User: What surface does this antibody Fv cover on its target, an arthropod coiled-coil-helix-coiled-coil-helix domain-containing protein 7?

Target: MSAGGNLAERNPCHKESELSLECLFRNSDDRDKCHVYFENYKVCKKFWDHVRKDRMRKGLNPALPPLAEREAVKKEYLTRPGR

Starting antibody: VH: QVQLVQSGAEVKKPGASVKVSCKASGYTVTHYIINWMRQAPGQGLEWMGWIDFKNGGTTYADKFQGRVTFTLDTSISTAYMELSRLRSDDTAVYYCARGFLFDGKPAAMDIWGQGTLVTVSS VL: DVVMTQSPLSLPVTLGQPASISCRSSQSVVSSNDLTRLHWYLQKPGQSPQLLIYEASHRLSGVPDRFSGSGSGTDFTLKISRVEAEDVGVYYCMQSLQTPITFGQGTKLEIK

Advisor: It lies across a mostly helical face, where target Leu21, Leu24 and Phe25 form a hydrophobic patch flanked by Arg10, Asn11, Arg31, Tyr41 and Lys45. Numbering is sequential along each chain. All structures and effects here are computed, with none measured by experiment.

User: How does light-chain Asn33Glu fare? The asparagine's backbone hydrogen-bonds to target Asn11.

Advisor: Predicted binding is stronger, making this the incumbent, the design that further mutations build on. Glutamate keeps the same backbone bond, so contacts don't explain the gain. Its charge may suit the target's basic residues.

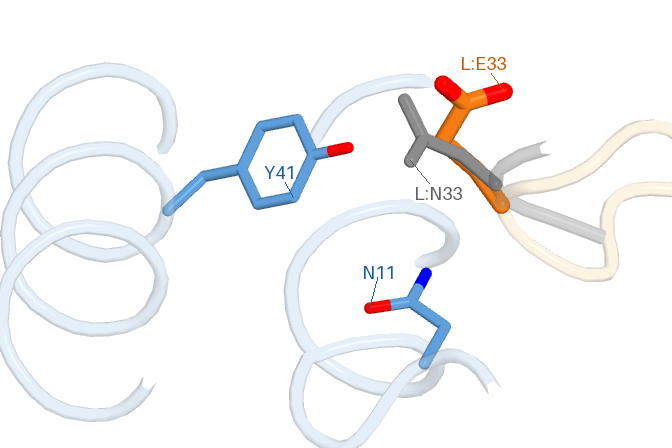
Light-chain Asn33Glu near target Asn11 and Tyr41, with the old side chain gray, the new one orange and target residues blue. Throughout, dashed lines are the polar contacts of just the one model drawn; the text counts only contacts that most of the models share.

User: What about heavy-chain His31Tyr and Phe100Tyr with light-chain Asp34Ala? The histidine touches target Arg31, and the phenylalanine covers the hydrophobic patch. The aspartate forms a salt bridge with target Arg10 and backbone-mediated hydrogen bonds with Arg10, Asn11 and His14.

Advisor: This design comes out behind in the prediction. Both tyrosines gain hydrogen bonds, but heavy-chain Tyr100 leaves target Leu21 and Phe25. Light-chain Ala34 meets target Leu7 and keeps only the His14 bond. The losses may outweigh the additions.

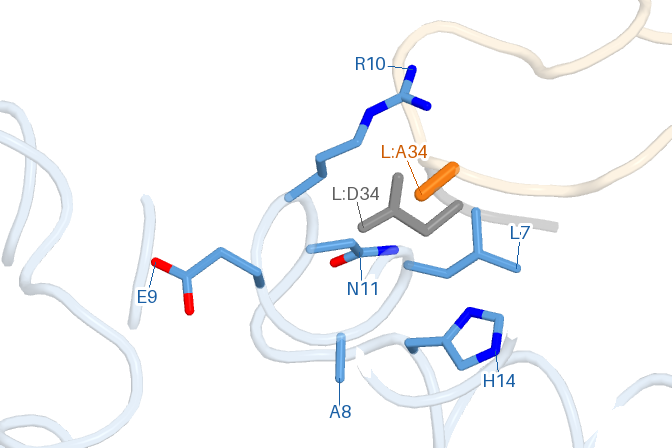
Light-chain Asp34Ala beside target Leu7, Arg10, Asn11 and His14.

User: And heavy-chain His31Tyr alone, at that contact with target Arg31?

Advisor: Predicted binding is about the same, so the incumbent stays. Tyrosine still touches target Arg31 and adds a hydrogen bond to Asp32, which may be worth little in competition with water.

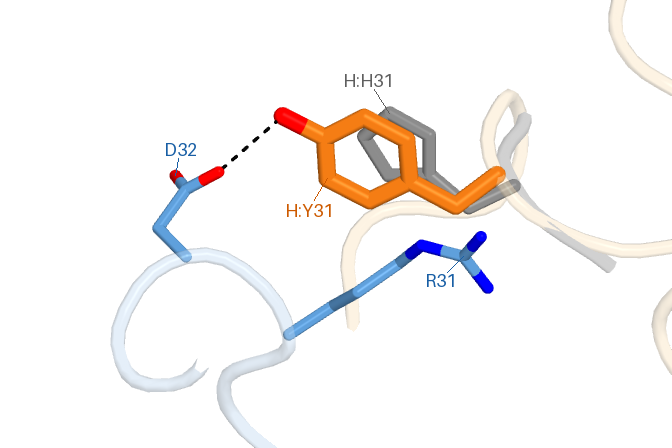
Heavy-chain His31Tyr beside target Arg31 and Asp32.

User: Suppose heavy-chain Ala108Gly joins light-chain Glu33Asp and Asp34Gly. The old residues contact target Phe25, Asn11 and the Arg10 region, respectively.

Advisor: Predicted binding is weaker. Heavy-chain Gly108 only grazes target Phe25, and light-chain Gly34 gives up the salt bridge and hydrogen bonds. The glycines plausibly cost both contact and loop rigidity, though neither is isolated.

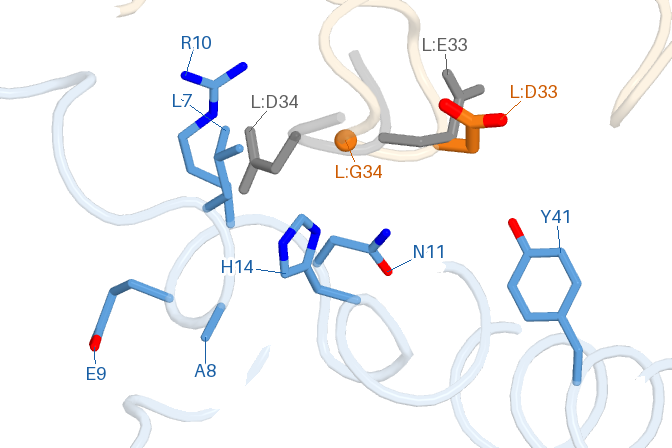
Light-chain Asp34Gly and Glu33Asp near target Arg10, Asn11 and His14.

User: How about light-chain Glu33Asn, Asp34Gly, Arg37Tyr and Ser96Thr? The first two positions bond around target Asn11, while the others have no lasting contact.

Advisor: That design is inferior by the score. Backbone bonds to target Asn11 and His14 survive, but the Arg10 salt bridge goes. Removing two negative charges near a basic residue may be the cost.

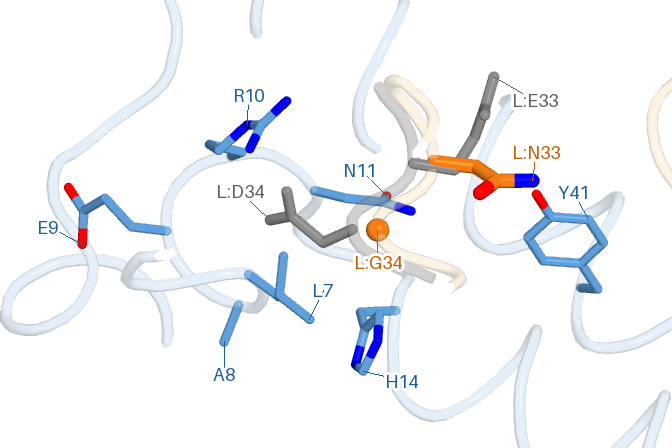
Light-chain Asp34Gly and Glu33Asn near target Arg10, Asn11 and His14.

User: What happens with heavy-chain His31Tyr, Phe100Tyr and Ala107Val plus light-chain Asp34Ala? Heavy-chain Ala107 hardly reaches target Phe25, and the others contact target Arg31, the hydrophobic patch and the Arg10 region.

Advisor: This comes out ahead in the prediction, and all four mutations enter the incumbent. Heavy-chain Val107 rests against target Phe25, while heavy-chain Tyr100 contacts target Leu24 and Phe38 and hydrogen-bonds to Arg31. Only valine separates this from the earlier losing trio, so it earns the credit in this setting. It probably restores the cover on target Phe25 that the tyrosine gives up.

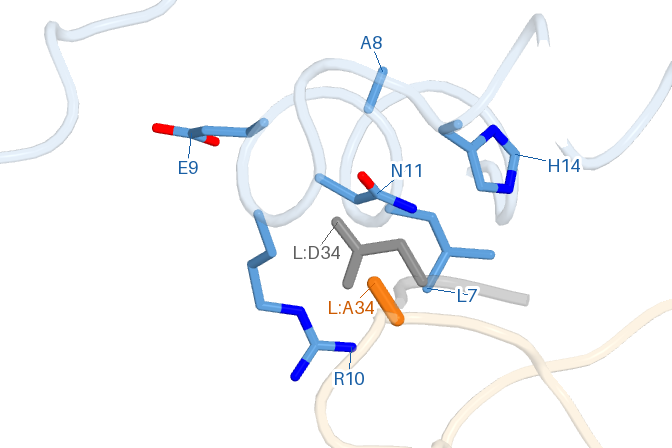
Light-chain Asp34Ala with target Leu7, Arg10, Asn11 and His14.

User: What does heavy-chain Ala108Met do? That alanine also lies against target Phe25.

Advisor: The design is far less likely to bind, by the model. No reliable pose emerges, so there are no new contacts to read. Methionine may be too large for the space.

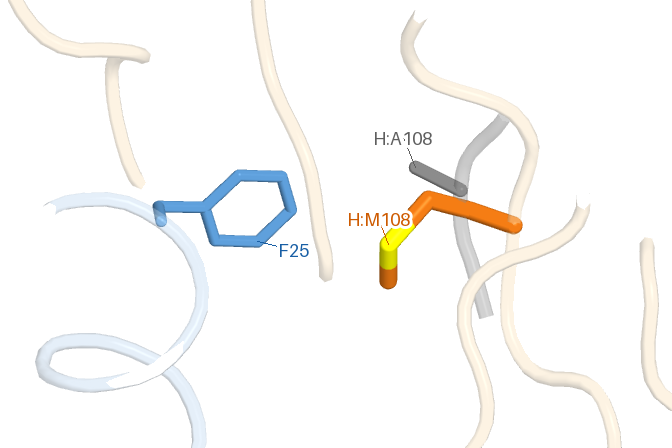
Heavy-chain Ala108Met with target Phe25.

User: Consider heavy-chain Tyr32Phe with light-chain Glu33Leu, Leu35Ile and Arg37Leu. The tyrosine touches target Leu24, the glutamate bonds to Asn11, the leucine skims His14 and Ser17, and the arginine has no regular target partner.

Advisor: Together they are predicted to diminish binding. The contacts with target Leu24 and Asn11 persist, and light-chain Ile35 meets target Ser17 and Leu21. However, light-chain Glu55 now sits near target Glu18. That repulsion, or the lost charge at light-chain position 33, could be responsible.

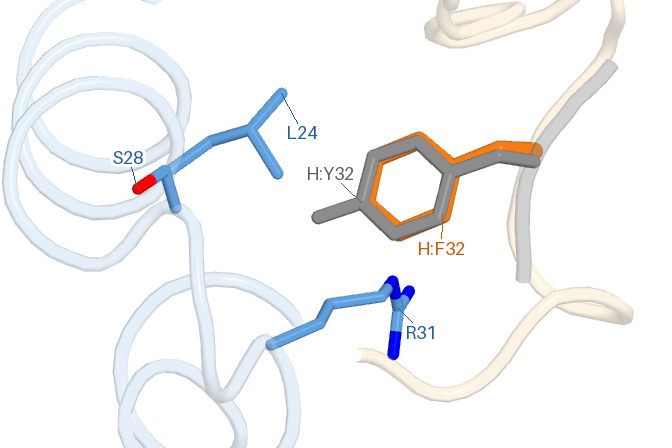
Heavy-chain Tyr32Phe near target Leu24, Ser28 and Arg31.

User: And light-chain Val29Leu, where the valine has no consistent contact with the target?

Advisor: It falls behind the incumbent in the prediction. Leucine makes no stable contact either, so the interface offers no explanation. The extra bulk might disturb the loop's shape.

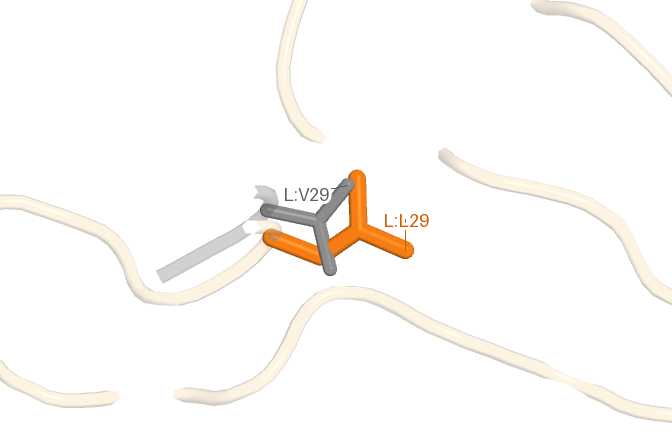
Light-chain Val29Leu, with no target residue close enough to draw.

User: What of heavy-chain Tyr100Phe, Ala108Val and Asp110Trp with light-chain Ala34Ile? The tyrosine contacts target Leu24, Arg31 and Phe38, the next two touch Phe25, and the light-chain alanine meets target Leu7 and Arg10.

Advisor: Predicted binding is much weaker, and the antibody cannot be placed with confidence. Crowding around target Phe25 would fit the methionine result, but no single mutation can be blamed.

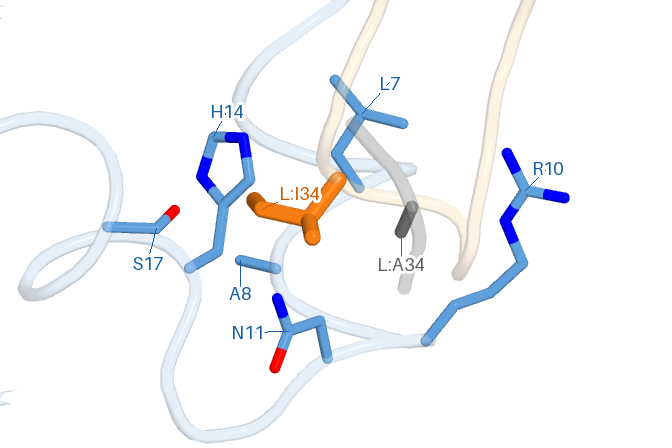
Light-chain Ala34Ile, laid onto the incumbent's pose, near target Leu7, Arg10 and His14.

User: How do heavy-chain Gly26Ala, Tyr31Arg, Tyr32Arg and Phe102His do? The glycine brushes target Asp29, the tyrosines contact Arg31, Asp32 and Leu24, and the phenylalanine sits among Ser17, Ser20, Leu21, Phe38 and Tyr41.

Advisor: By the model, this design is less likely to bind. The arginines make almost no contact and may be repelled by target Arg31. Histidine hydrogen-bonds to target Ser20 but loses Ser17 and Phe38, so reduced aromatic packing probably contributes.

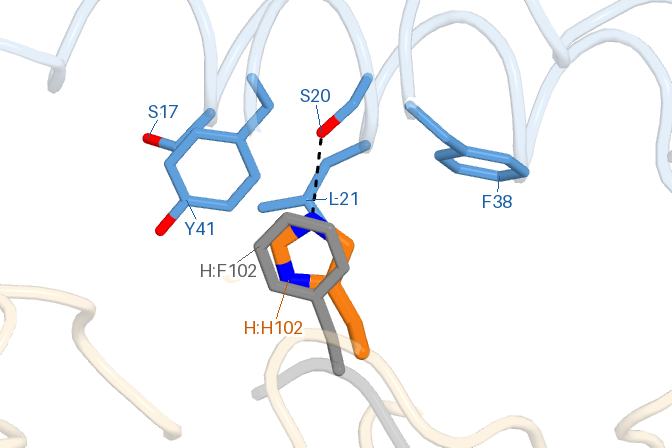
Heavy-chain Phe102His among target Ser17, Ser20, Leu21, Phe38 and Tyr41.

User: What about light-chain Glu33Asp alone, where the backbone bonds to target Asn11?

Advisor: It is roughly level by the score, and glutamate stays. The backbone bond remains, and the result fits charge mattering more than length here.

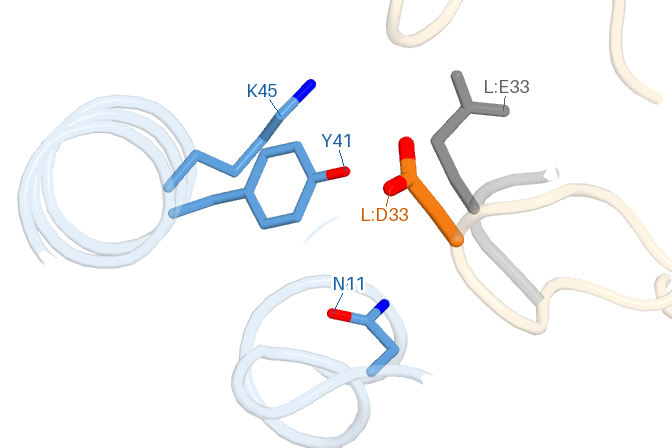
Light-chain Glu33Asp near target Asn11, Tyr41 and Lys45.

User: Take heavy-chain Phe102Ile and Asp103Gly with light-chain Tyr54Phe. The phenylalanine's neighbours include target Leu21 and Phe38, the aspartate bonds to Tyr41 and pairs with Lys45, and the tyrosine touches Phe25. What follows?

Advisor: The design is far inferior by the score, with no dependable pose. Removing an aromatic ring and the adjacent salt bridge may unseat the heavy-chain loop, though the three effects can't be separated.

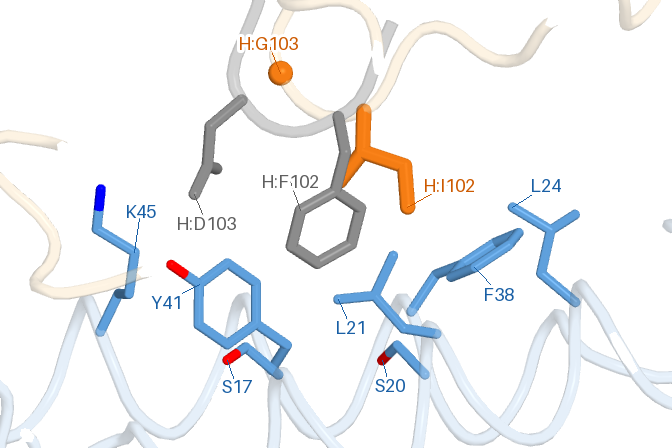
Heavy-chain Phe102Ile and Asp103Gly with target Leu21, Phe38, Tyr41 and Lys45.

User: And light-chain Ser31Asp, Arg37Lys and Ser96Thr? None of the old residues keeps in contact with the target.

Advisor: They are predicted to boost binding, and all three join the incumbent. Light-chain Asp31 just reaches target Arg10, and light-chain Glu33 gains a salt bridge to target Lys45. Better charge matching is plausible, but each mutation's share is unknown.

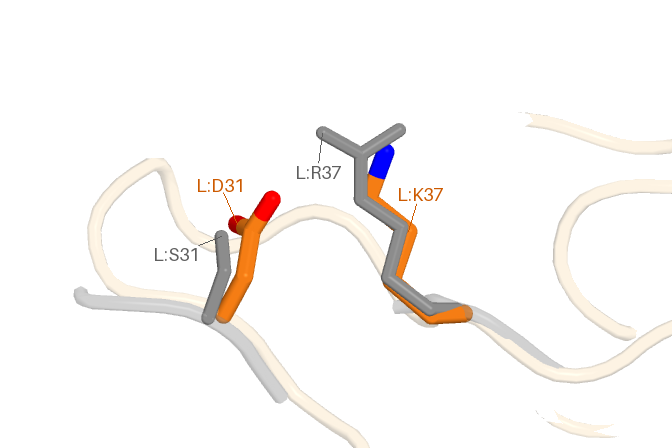
Light-chain Ser31Asp and Arg37Lys, with no target residue close enough to draw.

User: How does heavy-chain Val107Gln fare? The valine rests on target Phe25.

Advisor: It comes out far behind in the prediction. Glutamine contacts target Leu21 instead, and heavy-chain Tyr100 loses target Phe38. A longer, polar side chain seems poorly suited to covering the hydrophobic ring of target Phe25.

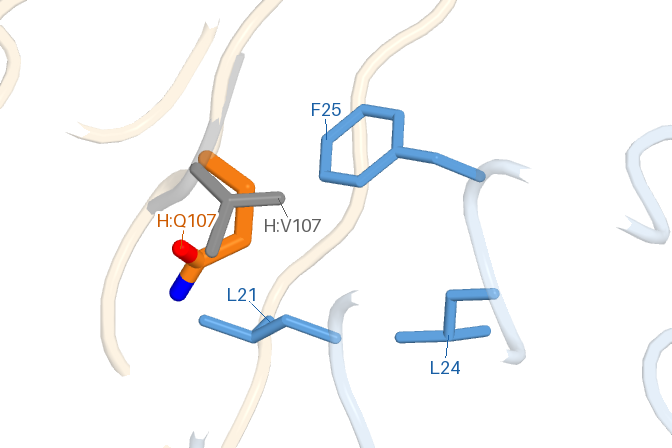
Heavy-chain Val107Gln near target Leu21, Leu24 and Phe25.

User: Which design is best overall?

Advisor: It is the incumbent carrying heavy-chain His31Tyr, Phe100Tyr and Ala107Val with light-chain Ser31Asp, Asn33Glu, Asp34Ala, Arg37Lys and Ser96Thr. Its predicted binding is far stronger than the starting antibody's, with moderate confidence in the modelled interface.

Final antibody: VH: QVQLVQSGAEVKKPGASVKVSCKASGYTVTYYIINWMRQAPGQGLEWMGWIDFKNGGTTYADKFQGRVTFTLDTSISTAYMELSRLRSDDTAVYYCARGYLFDGKPVAMDIWGQGTLVTVSS VL: DVVMTQSPLSLPVTLGQPASISCRSSQSVVDSEALTKLHWYLQKPGQSPQLLIYEASHRLSGVPDRFSGSGSGTDFTLKISRVEAEDVGVYYCMQTLQTPITFGQGTKLEIK

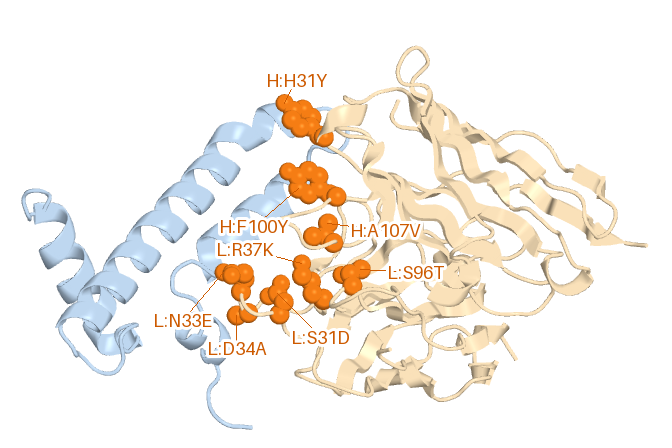
The whole final complex, with the target pale blue, the antibody pale orange and side chains that differ from the start as orange spheres.

User: What does this target want from a binder?

Advisor: The predictions favor compact hydrophobic side chains against target Phe25, namely valine at heavy-chain 107 and alanine at 108. They also favor aromatics at heavy-chain 100 and 102 over target Leu21, Leu24 and Phe38, and heavy-chain Asp103 facing target Tyr41 and Lys45, though that evidence comes from combined mutations. At light-chain 33, either acidic residue serves.

They disfavor extra bulk at heavy-chain 108, glutamine at heavy-chain 107 and leucine at light-chain 29. More tentatively, they argue against glycine in place of contacting residues and against positive charge near target Arg31.